# A nanobody against a Bacillus carrier domain

How do you grip a surface that mixes bare backbone with greasy side chains? Our target, a carrier domain-containing protein from Bacillus, poses that problem: a strand edge offers hydrogen bonds, while neighbouring helices present leucines and a phenylalanine.

Here is the target: MTMDATPYDRFIKTIAFFSFINQNVTYINLLERSRGMNELTLTEVEEKIVQLVMNKLSLNEQPGRDDSLKALGLNSVQIVSFVISLEDTFHIAFEDEELHPDHFRTLDRLFTLVKNKLTKTL

And here is the starting nanobody: QVKLQESGGGLVQPGGSLRLSCASSVPLFEIRSMGWYRQAPGKQRELVAGIIRGKLILYADSVKGRFTISRDDAKNTVFLQMNSLTTEDTAVYYCNANLRRRGTSEKYWGQGTQVTVSS

Numbering is sequential along each chain, without antibody conventions. Every structure and outcome here is computed, and none has been tested by experiment.

At the outset, the binder's CDR2 pairs with the target strand from Asn38 to Thr41, while CDR1 and CDR3 meet the chain's end at Leu122. A script chooses swaps in the binder, and we compare each trial with the best design so far, the reference.

## R32K

After R32K, predicted affinity is higher. In CDR1, Arg32 has no lasting contact, and the shorter lysine only grazes the target's Thr121, which hardly explains the gain. We carry Lys32 forward.

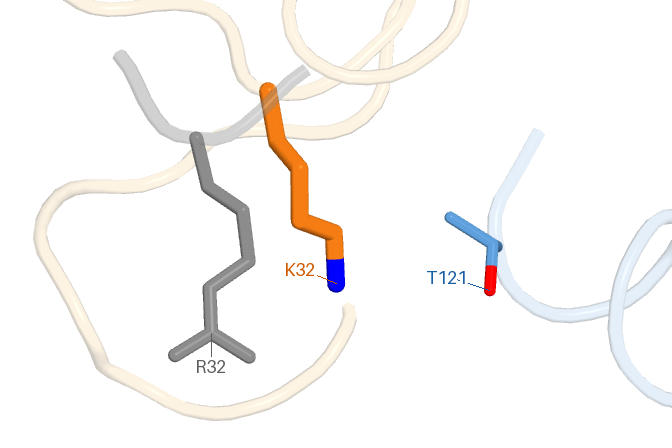
R32K near Thr121, with the old side chain gray, the new one orange and target residues blue. Dashes in these pictures mark polar contacts in a single prediction; only those that persist from model to model count as bonds in the text.

## L56K

With L56K in place, predicted binding falls sharply. The binder's Leu56, in CDR2, rests against the target's Asn38, Leu40 and Phe90. Lysine yields no reliable pose, plausibly because this largely greasy patch cannot accommodate a charge. We keep leucine.

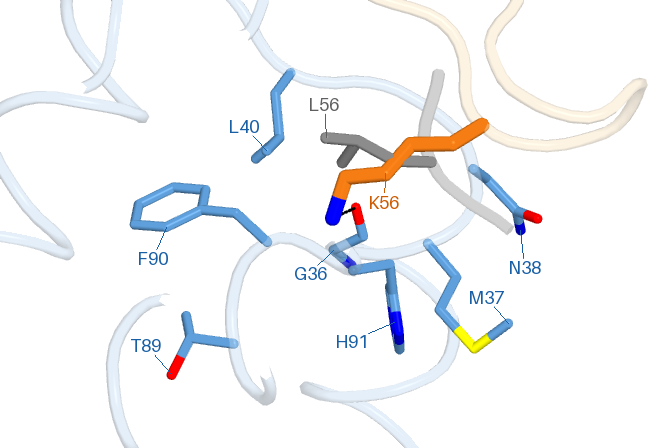
L56K beside the target's Asn38, Leu40 and Phe90.

## L58P/N98D

L58P/N98D falls far short of the reference in the prediction, and no trustworthy complex emerges. The binder's Leu58 lies against the target's Leu40, Thr41 and Leu42, while Asn98 in CDR3 hydrogen-bonds to the backbone of Lys120 and Thr121. Proline could distort the strand, and aspartate lacks asparagine's donor group. We cannot separate the two, and keep neither.

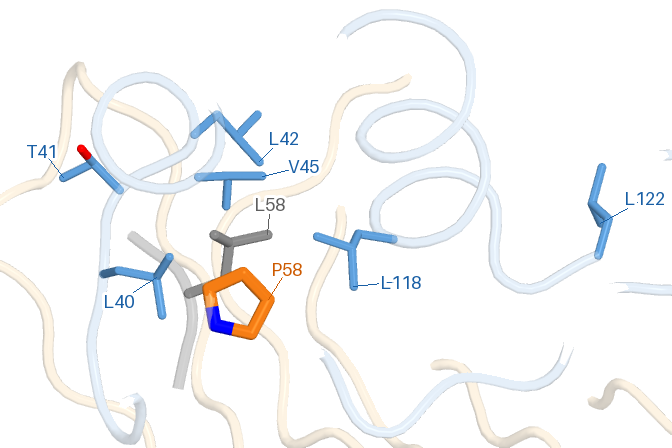
L58P beside the target's Leu40, Thr41 and Leu42.

## L58T

For L58T, predicted binding heads steeply downward, with no dependable pose. Threonine suits strands, but it is shorter and more polar than leucine, so it probably covers the target's Leu40 and Leu42 poorly. The reference stands.

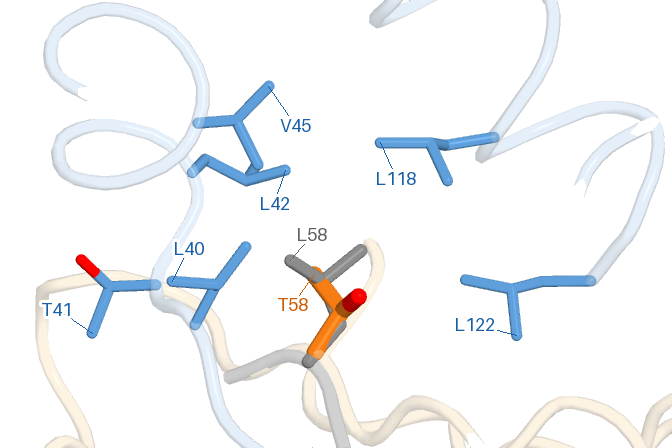
L58T with the target's Leu40, Leu42 and Leu118.

## I51P

I51P brings a large predicted loss in complex formation, and the binder's placement becomes uncertain. Ile51, at the start of CDR2, only brushes the target's Leu122. I would therefore suspect the binder's own fold, since proline removes a backbone donor and restricts the chain. We discard it.

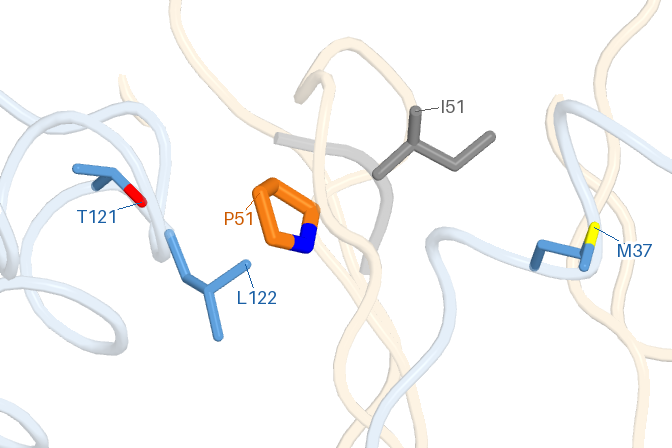
I51P with the target's Met37, Thr121 and Leu122.

## L56A/L58Y

Predicted binding with L56A/L58Y worsens greatly, again without a credible pose. Alanine would withdraw from the target's Leu40 and Phe90, while tyrosine might crowd Leu42. Either could be responsible, and both leucines stay.

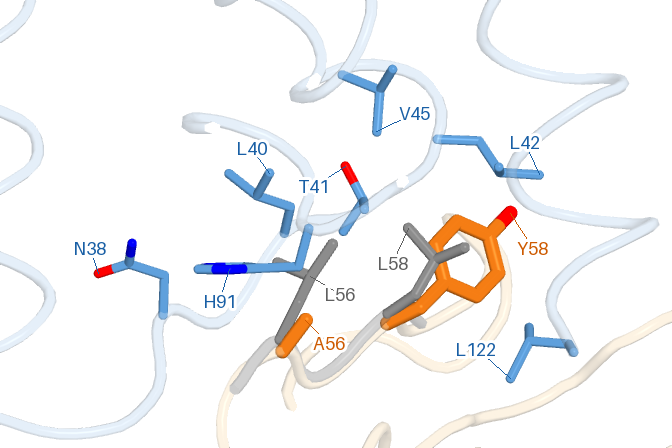
L56A/L58Y laid onto the earlier pose, near the target's Leu40, Leu42 and His91.

## S33N

After S33N, predicted affinity is about the same. Like serine, asparagine at this CDR1 position hydrogen-bonds to the target's Thr121 backbone and touches Leu122. It adds packing against Thr121, but the binder's Asn98 loses its bond to that residue, perhaps an even trade. We keep serine.

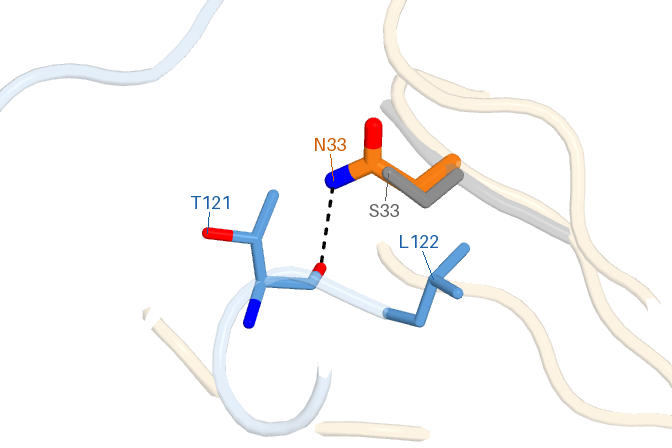
S33N beside the target's Thr121 and Leu122.

## L58Q/K107R

With L58Q/K107R in place, predicted binding falls a long way, and no convincing pose remains. Glutamine would bring a polar amide to the target's leucines. Arginine would alter how Lys107, in CDR3, reaches the backbone of the target's Thr119 and Leu122. The first swap echoes L58T, but neither is isolated, and we drop both.

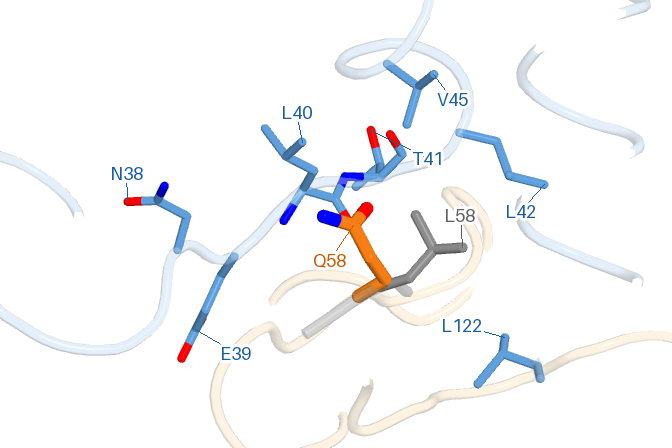
L58Q laid onto the earlier pose, near the target's Leu40, Thr41 and Leu42.

## G54I

G54I underperforms the reference in the prediction. Both residues merely skim the target's Met37. The binder's Ile51 gains packing on Met37 and Lys107 bonds to the target's Lys120 backbone, so contacts do not explain the decline. Perhaps a branched side chain strains this CDR2 turn. Glycine stays.

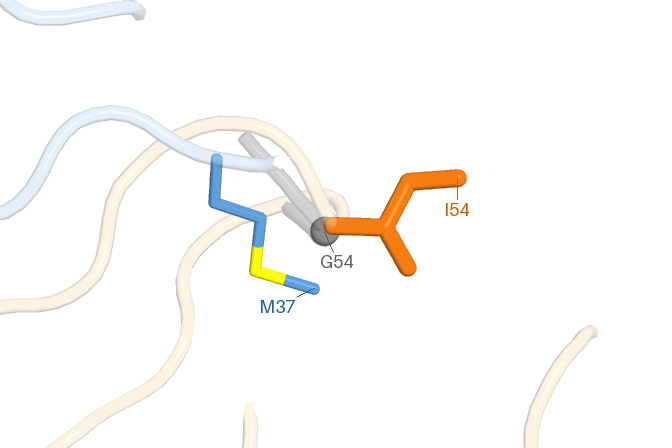
G54I near the target's Met37.

## K107L

For K107L, the predicted direction is downward. Leucine leans on the target's Thr121 but cannot reproduce lysine's hydrogen bonds to the Thr119 and Leu122 backbone, and the binder's Ser33 loses its bond too. New contacts from the binder's Tyr37 to Thr119 and Ile52 to Leu118 apparently fail to compensate. We keep lysine.

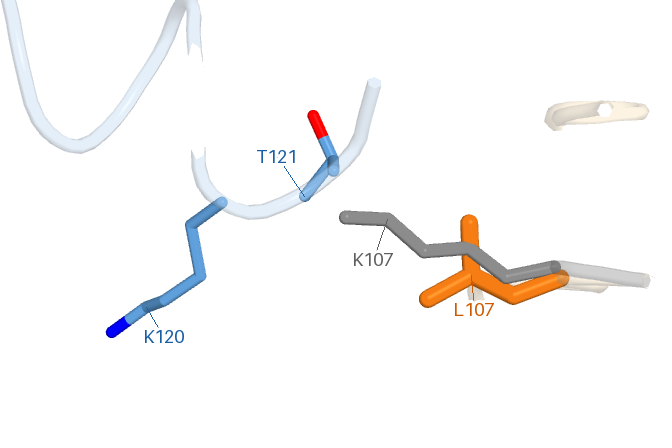
K107L near the target's Lys120 and Thr121, with the old binder laid onto the new pose.

## R53N

R53N gives a predicted gain in complex formation. In CDR2, asparagine preserves arginine's hydrogen bond to the target's His91 backbone while giving up the packing there. Meanwhile the binder's Ile52 reaches Leu118, and Lys107 bonds to the Lys120 backbone. The shorter side chain may let the binder settle more snugly. Asn53 joins the reference.

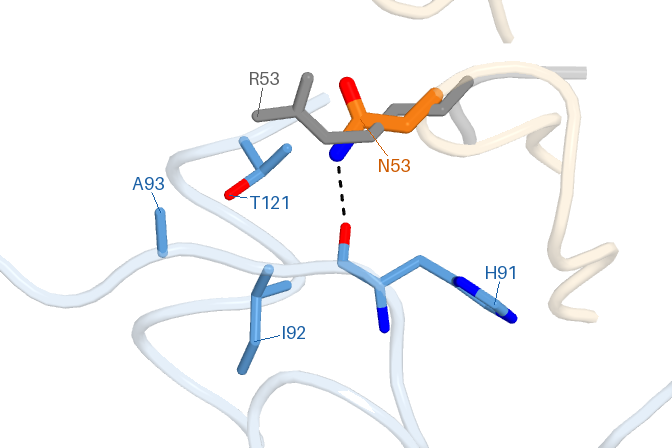
R53N beside the target's His91 and Ile92.

## L28I/G54N

Predicted binding with L28I/G54N improves, though the contacts offer no reason. Position 28 in CDR1 has no steady contact either way, and Asn54, like glycine, just grazes the target's Met37. Asparagine often suits turns, but neither swap can claim the credit alone. We carry both forward.

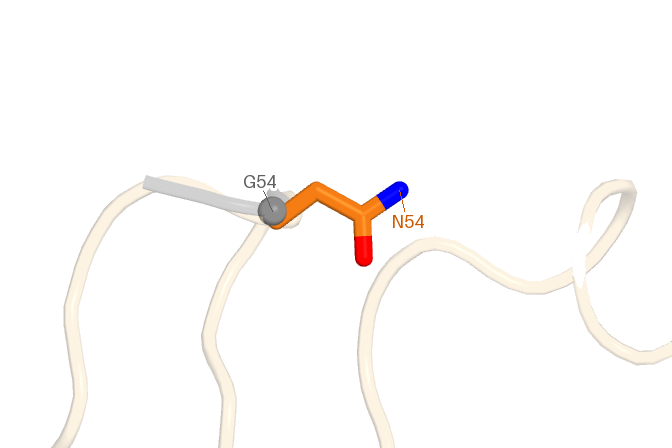
G54N, with no target residue close enough to be drawn.

## S33V/Y59F

After S33V/Y59F, predicted affinity is much lower. Valine touches the target's Thr121 and Leu122 but loses serine's hydrogen bond. In CDR2, phenylalanine retains tyrosine's packing on Glu39 and backbone pairing with Leu40 and Leu42. Elsewhere, the binder's Ile52 slips off Leu118 and Thr121, and Asp61 stops packing on Thr43. I suspect valine, though the trial cannot establish that. Both are discarded.

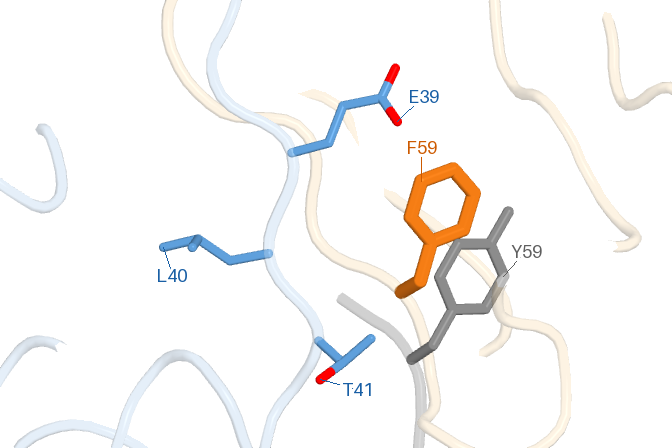
Y59F beside the target's Glu39, Leu40 and Thr41.

## I51V/L56F

With I51V/L56F in place, predicted binding falls heavily. Val51 now meets the target's Met37, and Phe56 adds Leu118 to leucine's contacts, while the binder's Lys107 loses its bond to Lys120. More contact need not mean better fit: the ring may be too bulky, or valine may support CDR2 less well. The reference is unchanged.

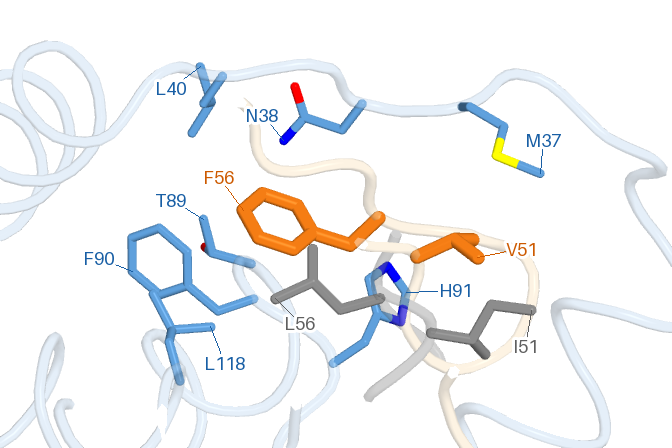
I51V/L56F among the target's Met37, Leu40, Phe90 and Leu118.

## N54M

N54M is predicted to trail the reference. Methionine, like asparagine, scarcely reaches the target's Met37, so contacts tell us little. Together with G54I, this suggests that the turn dislikes large hydrophobic residues with little to bury them against. Asparagine stays.

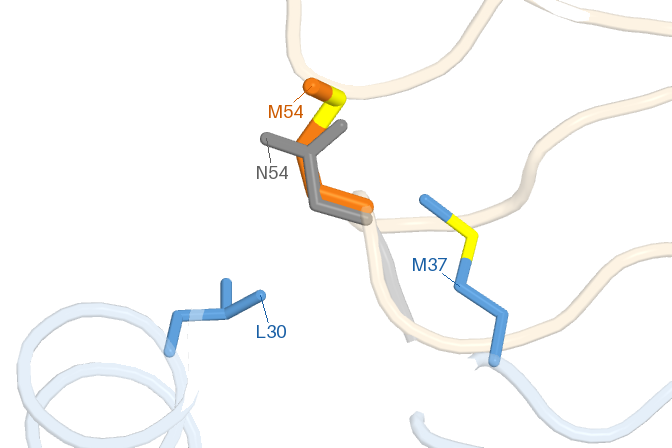
N54M with the target's Leu30 and Met37, the old binder laid onto the new pose.

## L58T

For L58T on this newer reference, predicted binding again points sharply downward, with no reliable pose. The binder's Leu58 here nestles against the target's Thr41, Leu42 and Leu118, which threonine presumably cannot cover as well. We keep leucine.

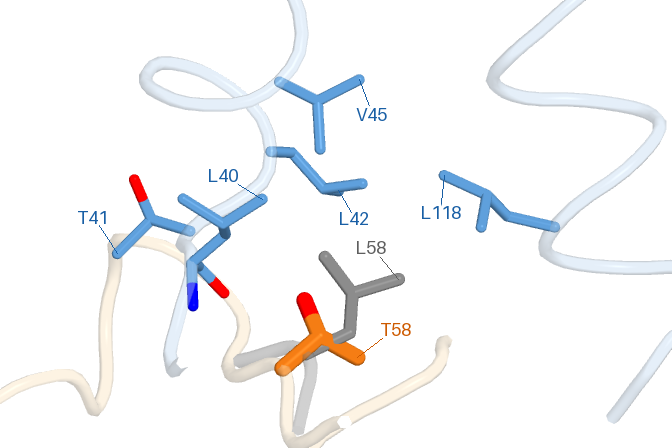
L58T laid onto the earlier pose, near the target's Thr41, Leu42 and Leu118.

## Y59R

Y59R makes essentially no difference to predicted complex formation. Arginine trades tyrosine's packing on the target's Glu39 for a salt bridge, while the binder's Leu58 loses touch with Thr41. Backbone pairing with Leu40 and Leu42 survives and may matter more than the side chain. We retain tyrosine.

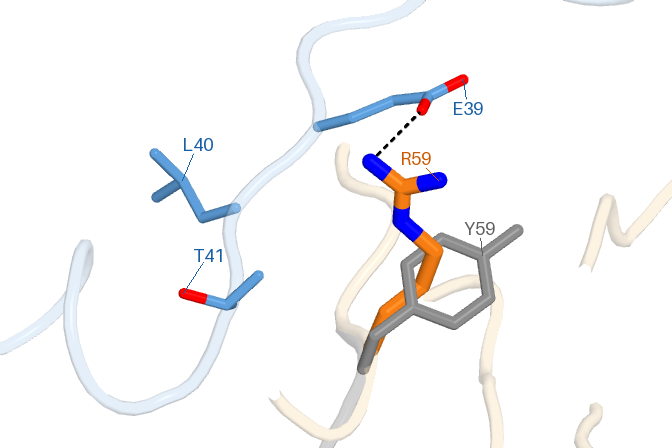
Y59R beside the target's Glu39, Leu40 and Thr41.

## What this target wants

The best design carries L28I/R32K/R53N/G54N, and its predicted binding is far better than the start's, with a confidently modelled interface.

Its sequence is: QVKLQESGGGLVQPGGSLRLSCASSVPIFEIKSMGWYRQAPGKQRELVAGIINNKLILYADSVKGRFTISRDDAKNTVFLQMNSLTTEDTAVYYCNANLRRRGTSEKYWGQGTQVTVSS

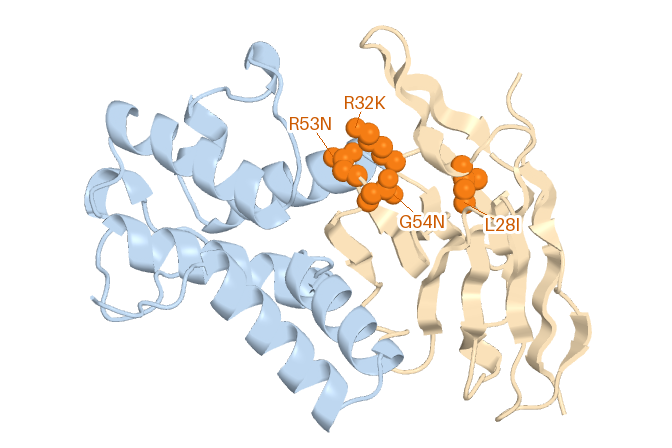
The final complex, with the target pale blue, the binder pale orange and side chains that differ from the start as orange spheres.

The predictions favor an intact CDR2 strand, with binder residues 55, 57 and 59 pairing through their backbones with the target's Asn38, Leu40 and Leu42. Between them, they favor leucine at 56, against Leu40 and Phe90, and at 58, against Leu42 and Leu118. Every variant replacing either fares far worse, although only L56K and L58T are tested alone. Position 59 accepts tyrosine or arginine. The binder's Ile52 covers the target's final helix, and its framework Asp61 and Lys64 engage Thr41, Thr43 and Glu44, though no trial tests these.

Around the target's last residues, the predictions favor hydrogen-bond donors: serine or asparagine at binder position 33 and lysine at 107, alongside Asn98. They also prefer lysine to arginine at 32, asparagine at 53, and a turn-friendly residue at 54. They argue against proline at 51, charge at 56, a small polar residue at 58, and large greasy side chains at 54 or 107.